Client: What is the target?

Consultant: It is ribosomal RNA large subunit methyltransferase H from Synergistales, possibly just one domain.

Client: Here is the target sequence: MKVRIRVVGAPKTHYYREGMEDYLRRLQKYLPVSLEFVREKSGRSDKARAVREESLNLLDGVPERDHVVLLDVKGQARGSVEFSKWLYRVLGQTRGSLVFCIGGPYGVSRKLIDRADSRISLSSMTLPHEMCLLLLLEQLYRAATIQAGGSYHH

And the starting 85-residue minibinder: GKQKGYLMVLVDGPKDATPEEVEEAIKREVREQLEKMGYNEELIEKVQRQALENFRSGKYYYDEDDDLYFIMAGPYEYDAEDLLQ

Where is the site?

Consultant: It spans the target's strands around R4 and F37, the helix from M20 to K29, and a patch near D60. All structures and effects here are computed, not measured, by comparing how a model rates predicted interfaces.

Client: Step 1 changes the binder with K4->T and K27->L. What happens?

Consultant: Predicted binding is stronger, so this becomes the working design. The start has no reliable placement, but now T4, on the binder's first strand, makes a backbone hydrogen bond with target F37. Threonine suits strands, which may help the pairing. Helical L27 has no steady target contact, and neither mutation can take sole credit.

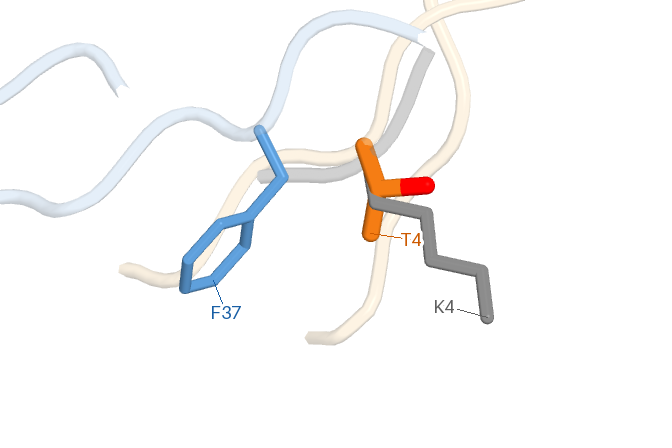
K4->T beside target F37, with the old side chain gray, the new one orange and the target blue. Each close-up shows one of several predicted models, with close polar atoms joined by dashes; the description keeps to bonds found in a majority of the models.

Client: What about Y6->L with M37->F in step 2?

Consultant: The pair is expected to hurt and is dropped. Binder Y6 lies against target M20 and F37 and pairs with L35's backbone, while helical M37 touches target R4, S34 and E36. The model cannot place the variant confidently, so the cause is unclear.

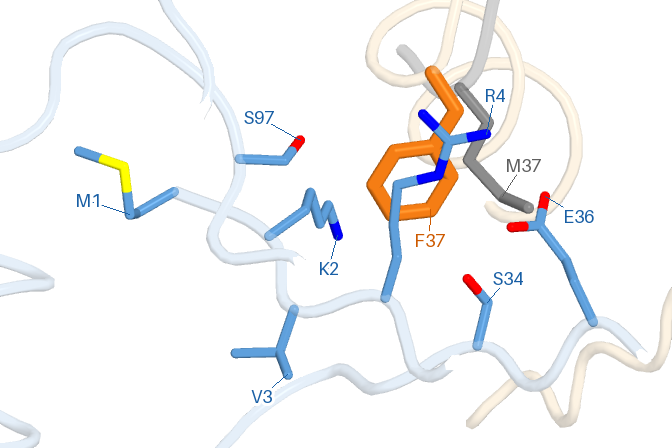
M37->F near target R4, S34 and E36.

Client: Step 3 is Q3->T with Y78->F.

Consultant: The design is far more likely to bind, by the model, and both stay. On the first strand, Q3 touches target V38 and R39; T3 instead hydrogen-bonds to R6 and rests on E36. Strand residue 78 meets target E36 with either ring. Binder A80 and L83 also reach target D60 and G61, although some contacts elsewhere go. The shorter threonine may seat the strand better, but its effect is not isolated.

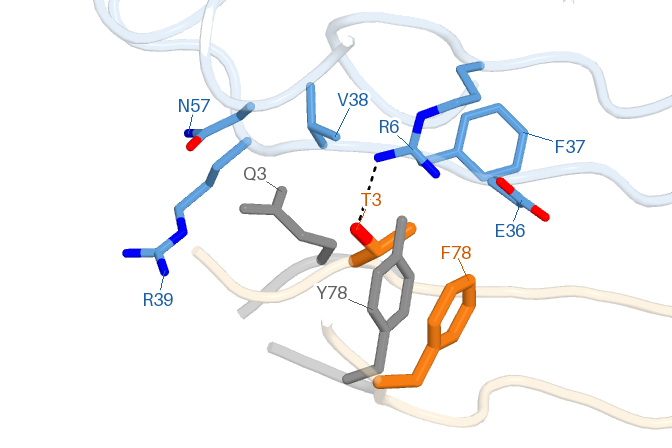
Q3->T and Y78->F around target R6, E36, V38 and R39.

Client: And step 4, T3->Q with M37->F?

Consultant: Predicted binding is much weaker, with no dependable pose, so neither is kept. Losing threonine's contacts with target R6 and E36 could matter, but so could replacing the methionine against target S34.

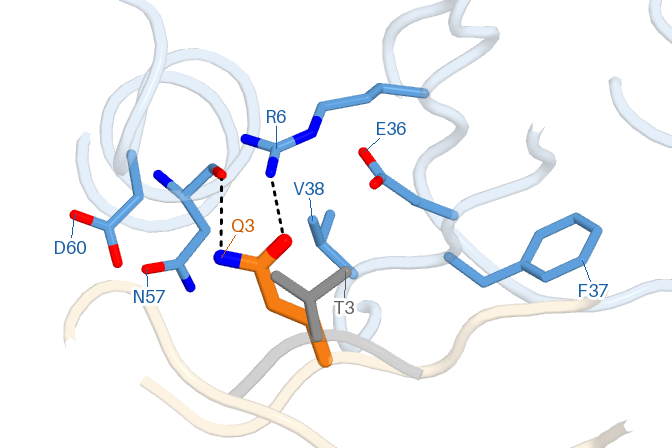
T3->Q near target R6 and E36.

Client: Step 5 tries K36->Y and D66->W.

Consultant: Together they are expected to hurt, and the working design stands. Helical Y36 settles against target M1, which lysine only grazes. However, loop residue D66 forms a salt bridge with target K29, and tryptophan hardly reaches it. The lost charge pair plausibly outweighs the new packing.

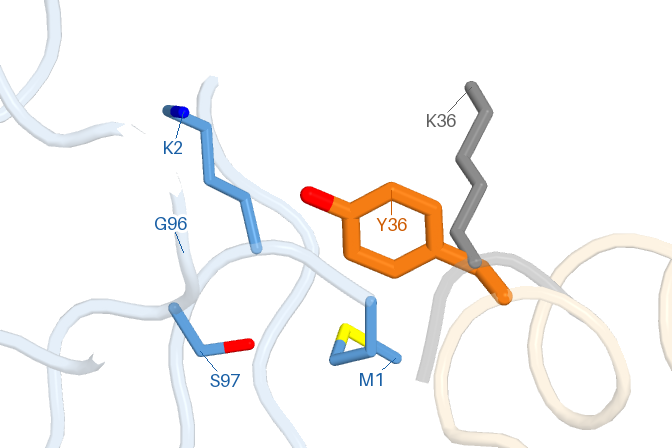
K36->Y beside target M1 and K2.

Client: How about Q33->G and D66->E in step 6?

Consultant: By the model, this variant is much less likely to bind. It has no trustworthy pose and is discarded. Q33 only brushes target M1 and P32, but glycine may destabilize its helix. Glutamate keeps the charge facing target K29, yet its extra length might fit poorly.

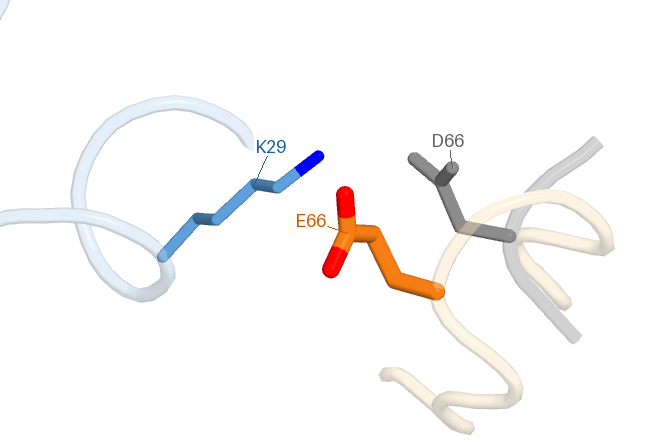
D66->E near target K29.

Client: Step 7 is K36->E alone.

Consultant: Predicted binding is about the same, so K36 stays. Glutamate packs against target K2 and makes a backbone hydrogen bond there, where lysine barely makes contact. More contacts need not mean a better interface.

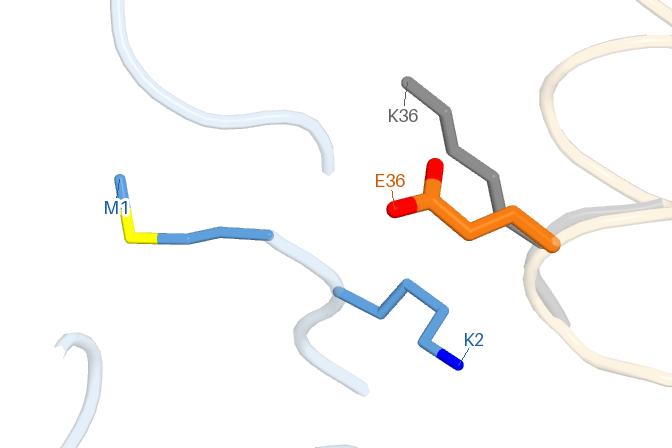
K36->E beside target M1 and K2.

Client: And M37->F alone, in step 8?

Consultant: It is expected to help and joins the working design. Methionine touches only target S34, whereas phenylalanine spreads across K2, R4, P32 and S34, with a backbone hydrogen bond to R4. The broad ring probably covers this surface better. Since step 4 starts from the same design, its decline now points to T3->Q, at least alongside this ring.

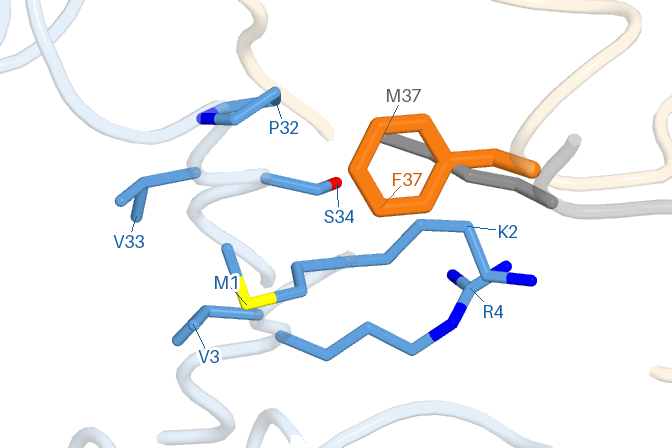
M37->F among target K2, R4, P32 and S34.

Client: Step 9 combines T3->V, F70->E and A80->N.

Consultant: Predicted binding is far weaker, and all three are dropped. V3 still rests on target E36. Strand residue F70 packs against target R25 and K29, and glutamate forms salt bridges with both. Loop residue N80 adds a hydrogen bond to target R6, while binder K2 loses its salt bridge to D60. Exposed polar bonds may not repay the loss of aromatic packing, though the culprit is uncertain.

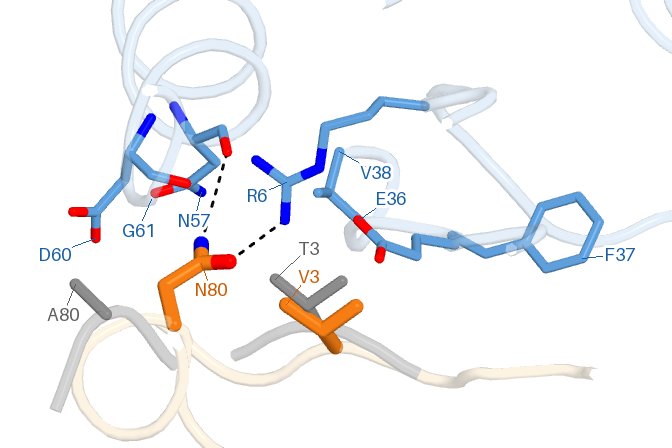
A80->N and T3->V near target R6, E36 and D60.

Client: What of step 10, with Y6->L, L10->A and Y39->F?

Consultant: The model makes this design more likely to bind, and all three carry forward. L6 keeps the backbone pairing with target L35 and packs on M20 as well as F37, a greasy patch that suits leucine. A10 still touches target Q28. Loop residue 39 loses its hydroxyl and its hydrogen bond to target R4. Meanwhile binder M8 gains target E21, and binder F37 gains V3 and V33. Credit is shared, and the contrast with step 2 suggests that the surrounding sequence matters.

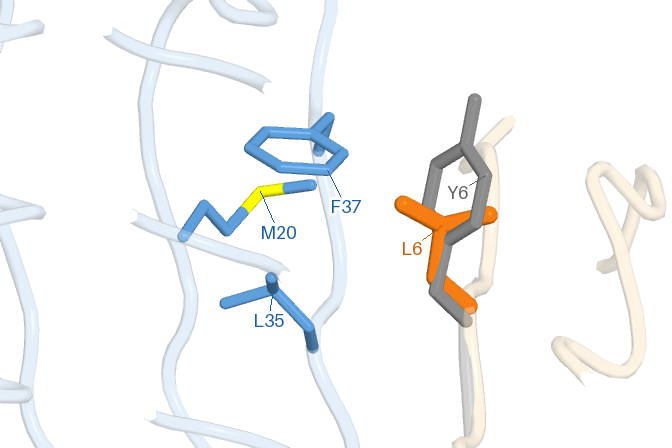
Y6->L against target M20, L35 and F37.

Client: Step 11 brings F39->H, E77->I and F78->L.

Consultant: These are expected to hurt badly, leaving no convincing pose, and none is kept. Binder F39 only skims target E36 and E77 has no steady contact, so losing F78's ring against E36 is a plausible but unproven cause.

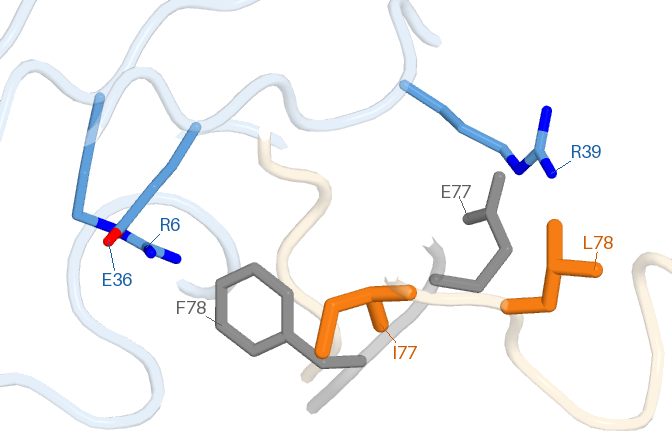
F78->L and E77->I near target R6, E36 and R39, with the variant laid onto the earlier pose.

Client: What do L7->V and L84->I do in step 12?

Consultant: They leave predicted binding essentially level and are not adopted. On the first strand, V7 sits against target S34, which leucine only grazes, but binder M8 loses contacts with target E21 and Q28. Loop residue 84 makes no lasting contact either way.

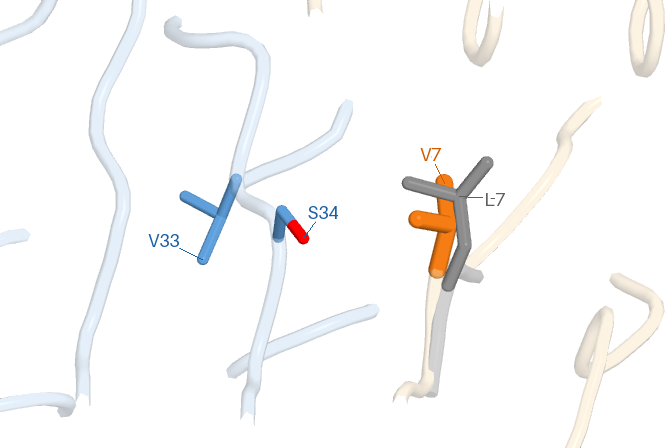
L7->V beside target V33 and S34.

Client: Step 13 pairs G1->S with L7->V.

Consultant: No real change is predicted, and the working design holds. Serine's hydroxyl allows a hydrogen bond to target N57, which glycine barely reaches, and V7 again meets S34. A bond at a flexible chain end may be worth little.

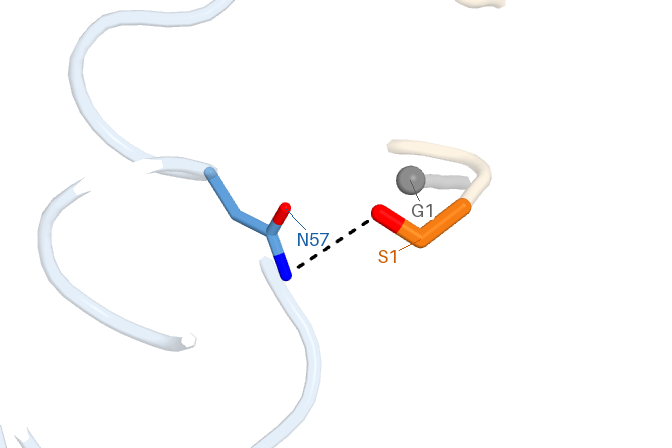
G1->S near target N57.

Client: And L7->V with E53->K in step 14?

Consultant: The design is about as likely to bind, by the model, so neither stays. Helical residue 53 has no steady target contact with either charge. As in both previous steps, V7 gains target S34 while binder M8 loses E21, perhaps an even trade.

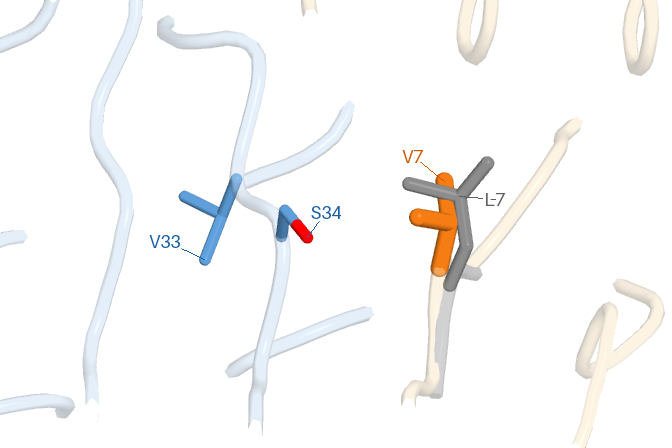
L7->V next to target V33 and S34.

Client: Step 15 is E77->A with F78->V.

Consultant: Predicted binding is much weaker, so both are rejected. Strand residue 77 has no steady contact before or after, but valine at 78 loses the ring's packing on target E36. With step 11, this suggests that 78 needs an aromatic side chain, although both steps also remove E77.

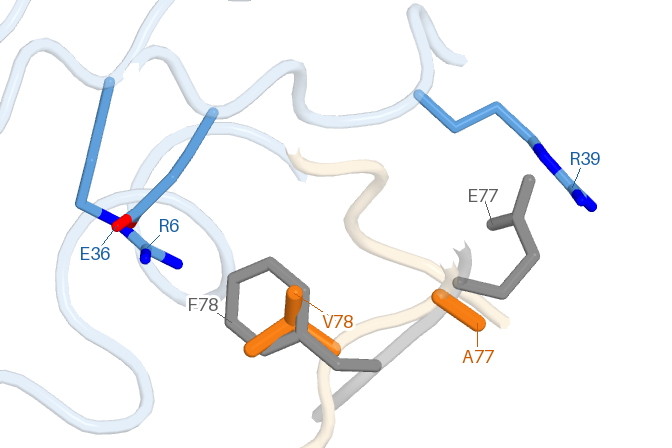
F78->V and E77->A near target R6, E36 and R39.

Client: What about G1->S and E32->K in step 16?

Consultant: They are expected to make little difference and are left out. S1 now makes a backbone hydrogen bond to target R39, and its changing partner suggests a loose terminus. Helical residue 32 has no steady target contact in either form.

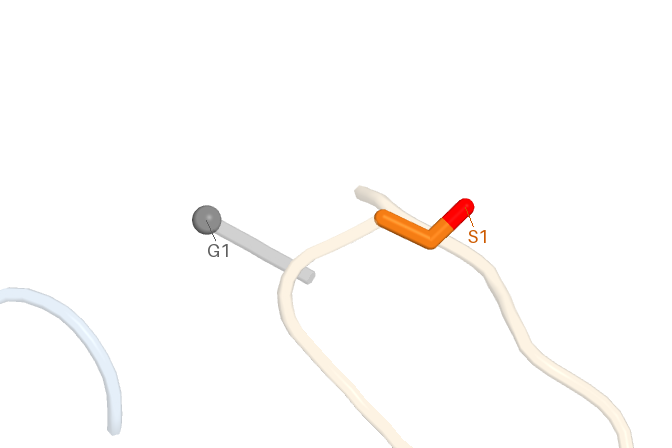
G1->S, with the old binder laid onto the new pose and no target residue close enough to draw.

Client: Step 17 is L6->R.

Consultant: By the model, binding is far less likely, and leucine stays. Arginine gives up the packing on target M20 and F37 and the pairing with L35, merely brushing L24, Q28, P32 and V33 as the binder shifts. A long, charged side chain apparently cannot settle on that hydrophobic patch.

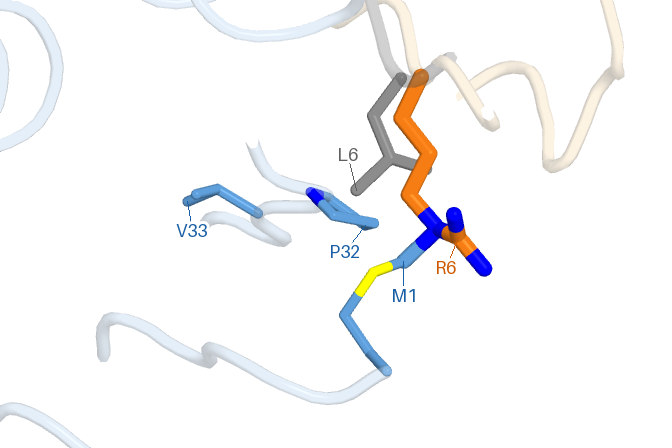
L6->R near target M1, P32 and V33, with the old binder laid onto the new pose.

Client: Which design is best overall?

Consultant: The one from step 10, with a confident interface and far stronger predicted binding than the start. It carries Q3->T, K4->T, Y6->L, L10->A, K27->L, M37->F, Y39->F and Y78->F.

Its sequence is: GKTTGLLMVAVDGPKDATPEEVEEAILREVREQLEKFGFNEELIEKVQRQALENFRSGKYYYDEDDDLYFIMAGPYEFDAEDLLQ

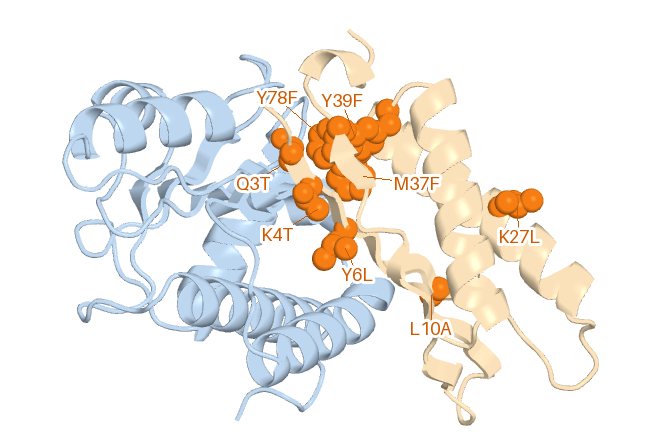
The final complex, with the target pale blue, the binder pale orange and side chains that differ from the start as orange spheres.

Client: So what does this target want?

Consultant: The predictions favor a binder strand paired with target L35 and F37 through positions 6 and 4, with threonine at 3 against E36 and a hydrophobic residue at 6 against M20 and F37. They favor phenylalanine at binder 37 over the target surface around R4 and S34, and probably aromatic rings at 78 against E36 and at 70 against R25. Binder M8 lies along the target helix, D66 pairs with K29, and A80 and L83 meet D60 and G61.

They disfavor arginine at 6 and, less certainly, glutamine at 3, smaller side chains at 78, replacing D66, glycine at helical 33, and exchanging F70 for a charge. Extra contacts at binder positions 1, 7 and 36 bring no clear predicted gain.